Biochemist: This site on a MerR-like DNA binding protein from Pseudonocardia mixes leucines and a tyrosine with charged and polar side chains, mostly on helices. How does an antibody cover the greasy parts without leaving charges buried and unpaired?

The target is: MNDEPRLVPTSVLARVLGLSDRTIQRYRQLGVLKPDVVSPGGHARWNVEKVRQKLRELAEQGRDEA

The starting Fv is: VH: QVQLQESGPGLVKPSETLSLTCTVSGGSISSELNLWGWIRQPPGKGLEWIGSITSSRNAFYNPSLKSRVTISVDTSKNQFSLKMNSMTAADTAVYYCAREGLIIELEGLKIYYPPFDYWGQGTLVTVSS VL: QSALTQPPSVSGAPGQRVAISCTGSSAVISDDNDVHWYQQLPRTAPKLLIYGADQRPSGVPDRFSGSQSGTSASLVITGLQPEDEADYFCQSEGDGGVYEVFGTGTKVTVL

The predicted pose of the binder on its target:
């Protein structure tokens, strides 16, 4: 059984998470999210579960700080 | 609650560099949920965003000011700072520091950490010889 | 030449309704780019009034409301009070999504 994470393009990440391209671009530019891989041509690749977990952590952190 | 306080000179000579510091208390500047911003307001005029910085030192600037502005953060002092080169009379303004919230979207839900929700009292900077 | 345009002034009598518009291109106002509003009383720092188009922070009276549709946003004050006389600014993310833009500002006068 292959357990290696599947990496997806930014457009697929946005679609799977129900986020806009603008939101993903903002998170990347702010350093909130970092692509797992950037190709030689500059195309970002993402682990969906890592991104989902990071966003969940930030949402939980905000509740605790409020 | 979070409080912000500006400090620095109120008078700057033309062509010199403005240096302001904002001290944050009642909260950590290291939070991943916020950026830390500088906004100015010329007397009798509107608000102009100068720039914002993350605790990880990613800085973002108003394109019209970018060539002469640097924002920095010192997490050990819970402070962030503004430097603006080549000051002119047109730069006379009240300068504010403020906390900026990050919008988190998760599974179709937007969670807003309120934008610019805490402001310093502002400090007037006059550029005059 | 701000990317977010507001009327310079609006006025109303106590108890009346006033509305302040904020308009821009789809790069600065859209379904993916919400407008926020600030109240600035004379000689004070701005105070967050509405965020995320229509959310009120704790302590903001419900006579303040916001809405957004297309490339336009609106702040409505019902039951206008003398203490509402202030400058009001809209704000959103600029083109590209990494910098902030304030609107041109609107002075509300209570007659």
């Amino acid at each position: 059984m292959n357990d290696e994470p599947r990496l997806v393009p930014t457009s697929v990440l946005a679609r799977v998470l129900g986020l806009s391209d603008r939101t993903i671009q903002r998170y990347r530019q702010l350093g909130v999210l970092k692509p797992d891989v950037v190709s030689p041509g500059g195309h970002a690749r993402w682990n969906v579960e890592k991104v989902r977990q990071k966003l969940r952590e930030l949402a939980e952190q905000g509740r605790d700080e409020a | 609650q979070v409080q912000l306080q500006e400090s620095g000179p109120g008078l700057v000579k033309p062509s010199e560099t403005l240096s302001l510091t904002c001290t944050v208390s009642g909260g950590s500047i290291s939070s991943e949920l916020n950026l830390w911003g500088w906004i100015r307001q010329p007397p009798g005029k509107g608000l102009e965003w100068i720039g914002s910085i993350t605790s990880s030192r990613n800085a973002f600037y108003n394109p019209s000011l970018k060539s002469r502005v640097t924002i920095s953060v010192d997490t050990s002092k819970n402070q962030f700072s503004l430097k603006m080169n080549s000051m002119t009379a047109a730069d006379t303004a009240v300068y504010y520091c403020a906390r900026e919230g990050l919008i988190i979207e998760l599974e179709g839900l937007k969670i807003y950490y309120p934008p610019f929700d805490y402001w310093g009292q502002g400090t007037l900077v006059t550029v005059s010889s | 030449q701000s990317a977010l345009t507001q009327p310079p002034s609006v006025s109303g009598a106590p108890g009346q309704r006033v509305a302040i518009s904020c308009t821009g291109s789809s790069a600065v106002i859209s379904d993916d780019n919400d407008v926020h509003w600030y109240q600035q009383l004379p000689r004070t720092a701005p105070k967050l009034l509405i965020y995320g188009a229509d959310q009120r922070p704790s302590g903001v009276p419900d006579r303040f409301s916001g809405s957004q549709s297309g490339t336009s946003a609106s702040l409505v004050i019902t039951g206008l009070q003398p203490e509402d006389e202030a400058d009001y600014f809209c704000q959103s993310e600029g083109d590209g999504g990494v910098y902030e833009v304030f609107g041109t500002g609107t002075k509300v006068t209570v007659l």

Structural biologist: We have only predictions to go on, since structures and effects alike are computed, not measured. H: and L: mark the antibody's heavy and light chains, each numbered sequentially; unprefixed residues are the target's. Each round is compared with the reference, the best design so far.

Biochemist: What does H:Gly101 to Arg do in CDR-H3?

Structural biologist: It ranks better and becomes the reference. The starting design has no reliable placement on the target, whereas here the arginine lies against Glu65 and forms a salt bridge, which plausibly helps anchor the loop.

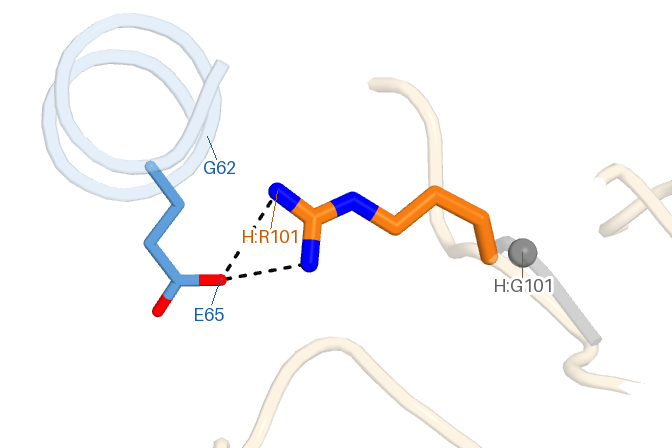
H:Gly101 to Arg near Gly62 and Glu65, with the old residue gray, the new orange and the target's blue. Each close-up shows one of several predicted models, with close polar atoms joined by dashes; the text counts only contacts that most of the models share.

Biochemist: And L:Ser30 to Tyr, in CDR-L1?

Structural biologist: Predicted affinity falls. Serine only grazes Arg22, while tyrosine rests on it and hydrogen-bonds to it. But L:Asp32 and L:Asn33 lose their packing against Arg22, and H:Ile111 leaves Thr23, so the ring may displace more than it adds.

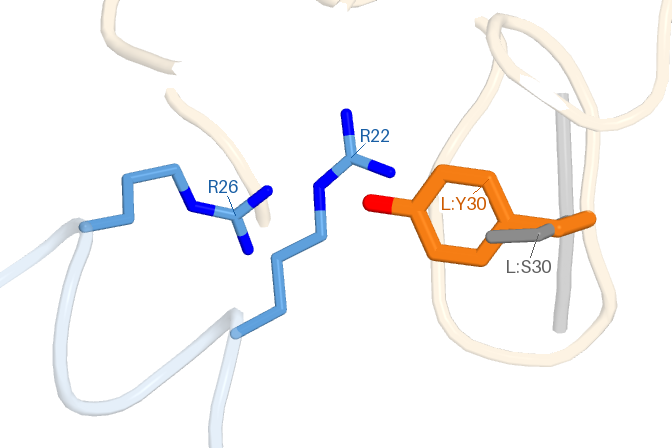
L:Ser30 to Tyr, with Arg22 and Arg26.

Biochemist: What about H:Leu102 to Tyr?

Structural biologist: That is a poorer predicted binder. Leucine sits against Tyr27 and Val32; tyrosine also reaches Leu30, but H:Ile111 again loses Thr23. The extra bulk may shift CDR-H3.

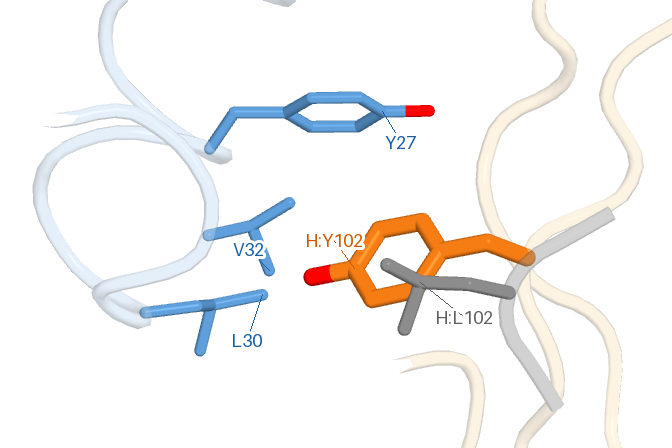
H:Leu102 to Tyr among Tyr27, Leu30 and Val32.

Biochemist: How does L:Asp32 to Trp fare?

Structural biologist: It ranks worse. Aspartate hydrogen-bonds to Ser20 and touches Arg22; tryptophan gives up both interactions to lie along Gly18, Leu19 and Ser20. Heavy-chain contacts change too, and a new salt bridge from H:Glu100 to Arg26 apparently cannot compensate.

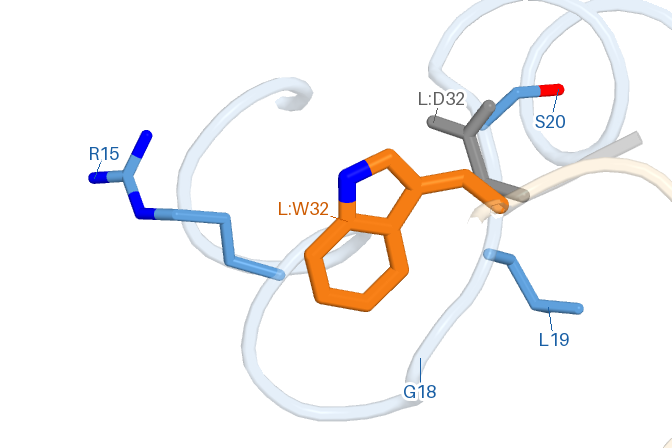
L:Asp32 to Trp near Gly18, Leu19 and Ser20, with the old binder overlaid on the new pose.

Biochemist: Back in CDR-H3, H:Ile104 to Val?

Structural biologist: Predicted affinity is essentially unchanged, so isoleucine stays. Both residues contact Leu58 and Ala59, and valine also meets Leu55. This patch seems to accept either branched hydrocarbon.

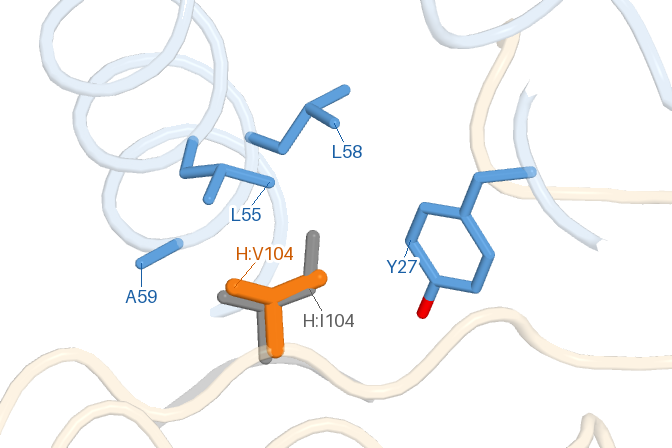
H:Ile104 to Val beside Leu55, Leu58 and Ala59.

Biochemist: And H:Asn58 to Phe, in CDR-H2?

Structural biologist: It ranks about the same and is not kept. Asparagine's hydrogen bond to the Gln29 backbone disappears, and phenylalanine finds no lasting partner. The L:Asp32 bond to Ser20 also goes, suggesting neither bond is essential.

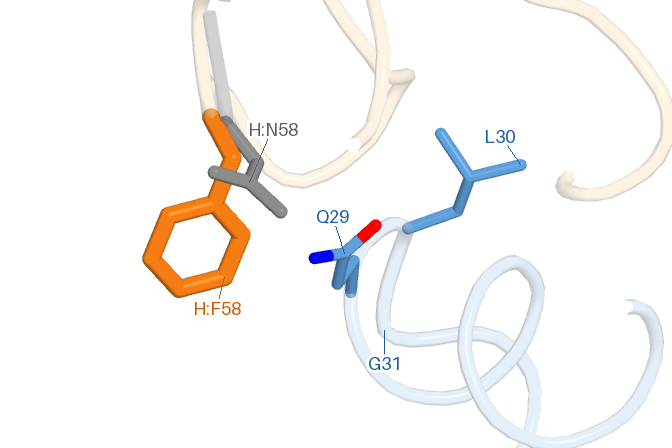
H:Asn58 to Phe near Gln29, Leu30 and Gly31.

Biochemist: What of nearby H:Phe60 to Tyr?

Structural biologist: The predicted effect is negative. Phenylalanine leans on Gln29 and Leu30; tyrosine keeps Leu30 but trades the Gln29 packing for a hydrogen bond to its backbone. That bond may not repay stripping water from the hydroxyl.

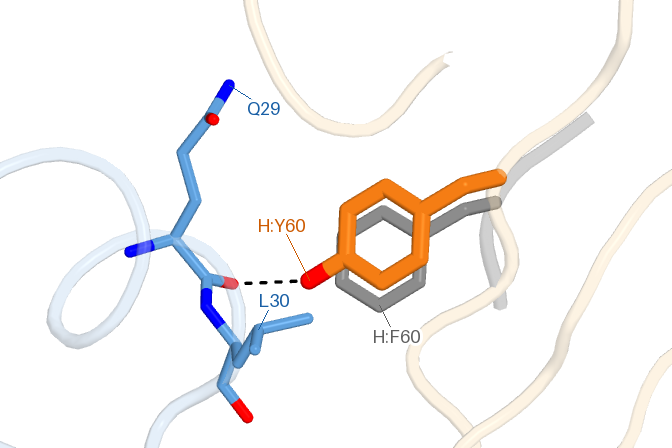
H:Phe60 to Tyr, with Gln29 and Leu30.

Biochemist: Suppose H:Arg101 to Tyr comes with H:Leu106 to Arg.

Structural biologist: The pair ranks far worse, with no dependable pose. It removes the Glu65 salt bridge and puts a positive charge where leucine lay against Arg56 and Ala59. Either could be responsible.

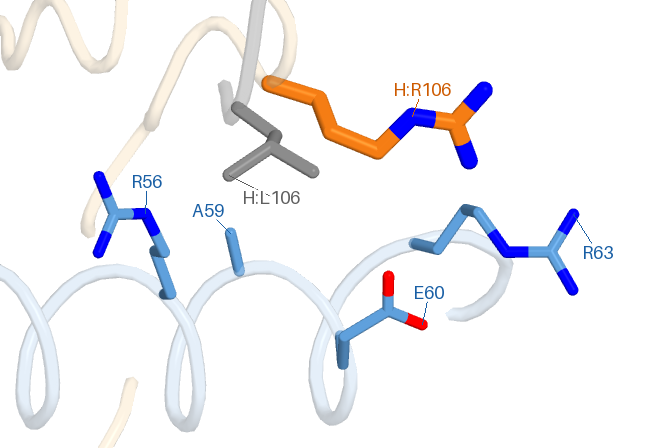
H:Leu106 to Arg near Arg56, Ala59, Glu60 and Arg63.

Biochemist: How about H:Leu109 to Asn, H:Tyr112 to Asn and L:Asp32 to Glu?

Structural biologist: This is expected to be a weaker binder. H:Leu109 packs against Leu17 and Leu55, whereas asparagine merely brushes Leu17 and Gly18. H:Asn112 loses the backbone hydrogen bond to Tyr27, and L:Glu32 touches Ser20 without bonding. An amide probably suits those leucines poorly, though the edits cannot be separated.

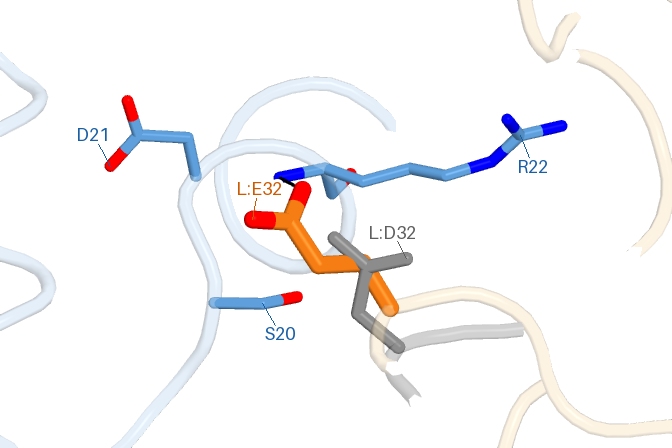
L:Asp32 to Glu beside Ser20, Asp21 and Arg22.

Biochemist: And L:Asn33 to Glu alone?

Structural biologist: Predicted affinity falls. Asparagine rests against Arg22, and with glutamate the pose becomes uncertain. An acid near arginine looks attractive, and the contacts do not explain the result.

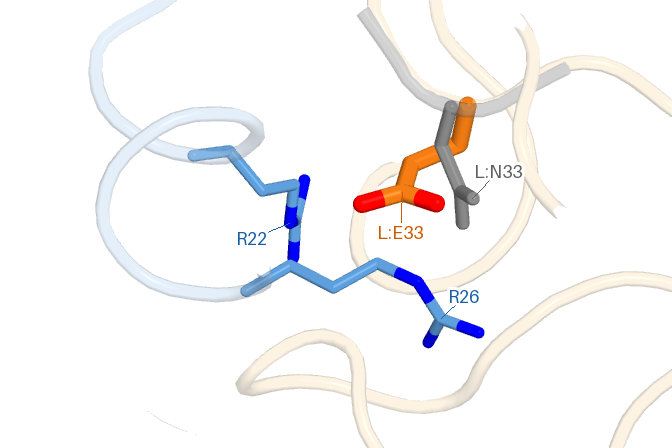
L:Asn33 to Glu, with Arg22 and Arg26.

Biochemist: What does reversing a charge, L:Asp32 to Arg, do?

Structural biologist: It gives a poorer predicted binder. The arginine lies on Leu19 and Ser20, without aspartate's hydrogen bond or Arg22 contact, and L:Asn33 loses Arg22 too. Repulsion may contribute, but tryptophan causes similar rearrangements, so size could be the shared problem.

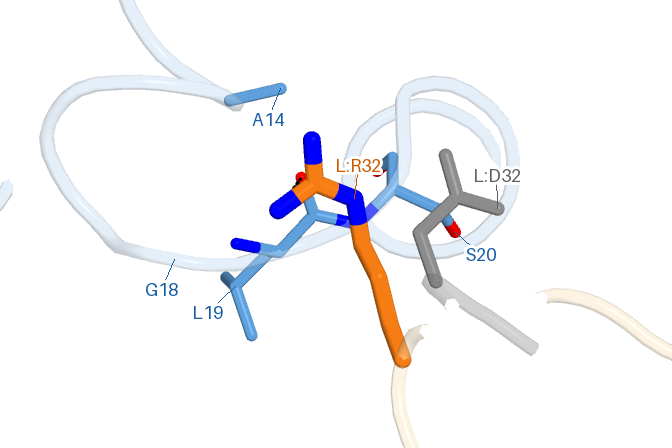
L:Asp32 to Arg near Leu19 and Ser20, with the old binder overlaid on the new pose.

Biochemist: Take H:Arg101 to Pro, H:Ile104 to Tyr and L:Asp32 to Val together.

Structural biologist: The predicted effect is strongly negative, and the antibody cannot be placed with confidence. Proline cannot pair with Glu65, tyrosine may crowd Leu58 and Ala59, and valine's side chain cannot hydrogen-bond to Ser20. Their shares are unknown.

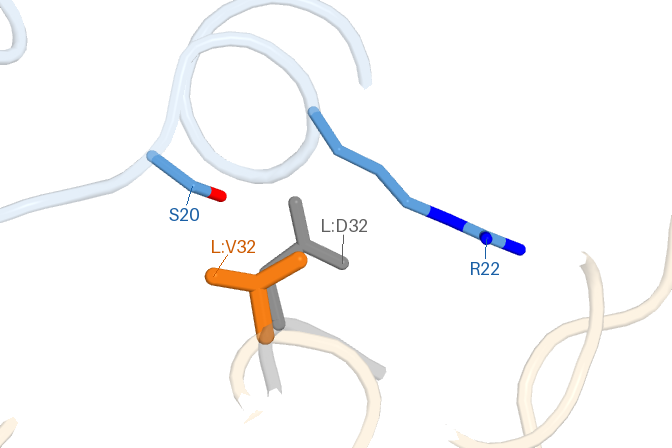
L:Asp32 to Val near Ser20 and Arg22, with the variant overlaid on the earlier design's pose.

Biochemist: What about H:Tyr113 to Asp with L:Gly96 to Asp, in CDR-H3 and CDR-L3?

Structural biologist: Predicted affinity rises, and both edits enter the reference. Tyrosine lay against Arg26; H:Asp113 instead forms a salt bridge with Arg22. L:Asp96 just grazes Gln29, where glycine had no steady contact, and L:Asp32 swaps its Ser20 hydrogen bond for a backbone one with Arg22. The new charge pair is a plausible cause, but is not isolated.

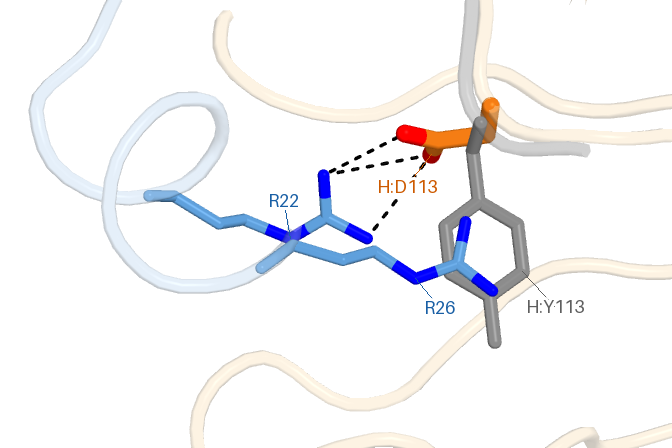
H:Tyr113 to Asp, with Arg22 and Arg26.

Biochemist: Then H:Ser31 to Asp, H:Asp113 to Ser and L:Gly94 to Glu?

Structural biologist: That round ranks worse. In CDR-H1, serine hydrogen-bonds to Gln61 and Glu65; aspartate keeps Gln61 but brings like charge close to Glu65. H:Ser113 loses the Arg22 bridge, and L:Glu94, like glycine, hardly reaches Arg22. New salt bridges from H:Arg99 to Glu65 and L:Asp95 to Arg22 seem insufficient compensation.

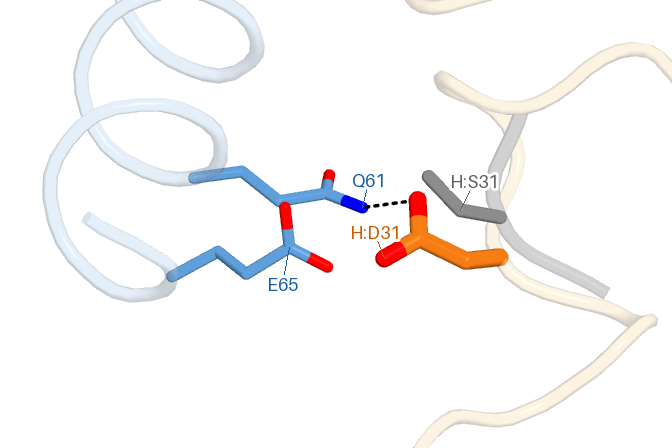
H:Ser31 to Asp beside Gln61 and Glu65.

Biochemist: What comes of H:Ile111 to Leu?

Structural biologist: It is a better predicted binder and is carried forward. Both isomers contact Leu19, Thr23, Tyr27 and Leu55. However, H:Leu102 regains Val32 and H:Tyr112 its backbone bond to Tyr27, while H:Asn58 loses a bond to the Leu30 backbone. Moving the branch point may let CDR-H3 settle more comfortably.

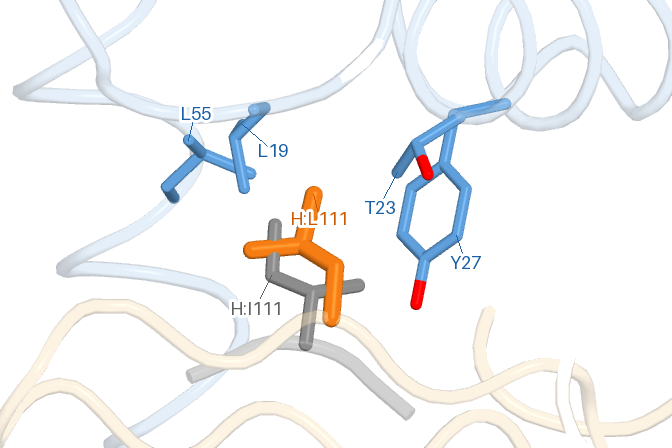
H:Ile111 to Leu among Leu19, Thr23, Tyr27 and Leu55.

Biochemist: And H:Ile104 to Thr with L:Asp32 to Phe?

Structural biologist: Predicted affinity falls sharply, and no trustworthy pose remains. Threonine brings a hydroxyl where isoleucine met Tyr27, Leu58 and Ala59, while phenylalanine replaces a small acid beside Ser20 and Arg22. Either may be mismatched.

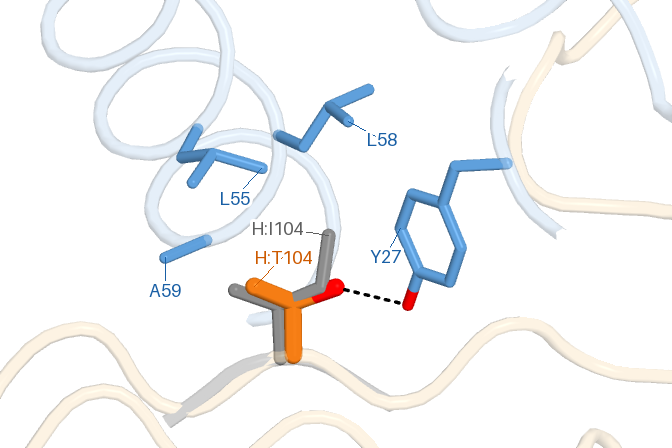
H:Ile104 to Thr near Tyr27, Leu58 and Ala59.

Biochemist: In CDR-L3, L:Glu93 to Ser with L:Tyr99 to Arg?

Structural biologist: The predicted effect is neutral, so the reference stands. Glutamate's salt bridges with Arg22 and Arg26 give way to a serine hydrogen bond to Arg26. New backbone bonds, from L:Gly94 to Arg22 and L:Gly97 to Arg26, may offset the loss. Neither L:Tyr99 nor its replacement steadily engages the target.

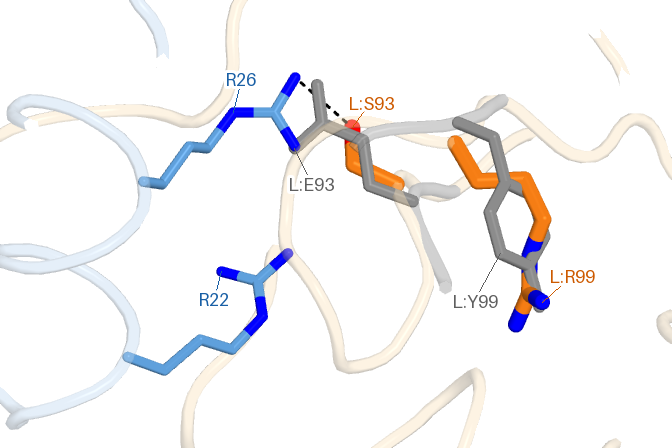
L:Glu93 to Ser and L:Tyr99 to Arg, with Arg22 and Arg26.

Biochemist: And L:Glu93 to Ser with L:Gly97 to Glu and L:Val98 to Ile?

Structural biologist: This is expected to be a stronger binder, and all three are kept. Hydrogen bonds to both arginines, from L:Ser93 and the L:Gly94 backbone, replace the L:Glu93 bridges. L:Glu97 makes a backbone bond to Arg26 that glycine lacked. Isoleucine keeps valine's Arg26 and Gln29 contacts and adds Leu30, which H:Pro114 now touches too. Since the previous round also had serine, the other edits may supply the gain, perhaps with its help.

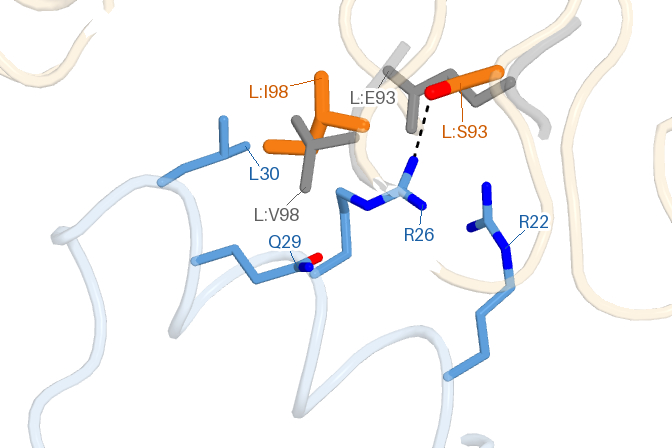
L:Val98 to Ile and L:Glu93 to Ser near Arg22, Arg26, Gln29 and Leu30.

Biochemist: Which design is best overall?

Structural biologist: That one, which ranks far better than the start and has a confidently predicted interface. It carries H:Arg101, H:Leu111, H:Asp113, L:Ser93, L:Asp96, L:Glu97 and L:Ile98.

Its sequence is: VH: QVQLQESGPGLVKPSETLSLTCTVSGGSISSELNLWGWIRQPPGKGLEWIGSITSSRNAFYNPSLKSRVTISVDTSKNQFSLKMNSMTAADTAVYYCARERLIIELEGLKLYDPPFDYWGQGTLVTVSS VL: QSALTQPPSVSGAPGQRVAISCTGSSAVISDDNDVHWYQQLPRTAPKLLIYGADQRPSGVPDRFSGSQSGTSASLVITGLQPEDEADYFCQSSGDDEIYEVFGTGTKVTVL

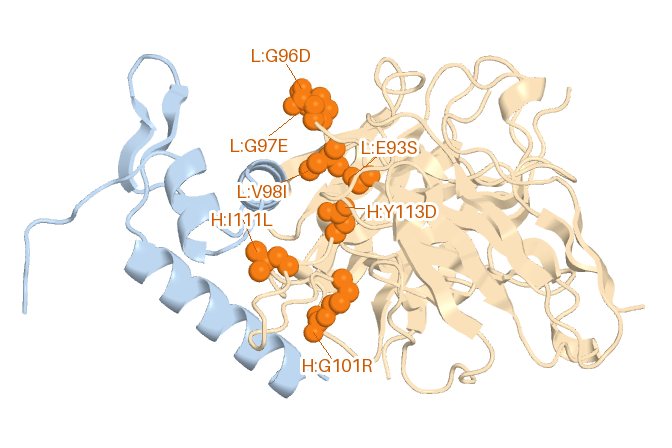
The final complex, with the target pale blue, the binder pale orange and side chains differing from the start as orange spheres.

Biochemist: So what does this target want?

Structural biologist: The predictions favor aliphatic side chains at H:Leu102, H:Ile104, H:Leu106, H:Leu109 and H:Leu111, covering the surface around Tyr27, Leu55 and Ala59, with L:Ile98 on Leu30. Glu65 suits positive H:Arg101 and neutral, hydrogen-bonding H:Ser31. Arg22 pairs with the acids H:Asp113 and L:Asp95, while the CDR-L3 backbone bonds to both Arg22 and Arg26. The predictions also favor keeping L:Asp32 and L:Asn33 small and polar, and avoiding extra bulk in CDR-L1 or tyrosine in place of H:Leu102 or H:Phe60. Less certainly, since those edits came in groups, they disfavor polar residues on the hydrophobic patch and an acid beside Glu65.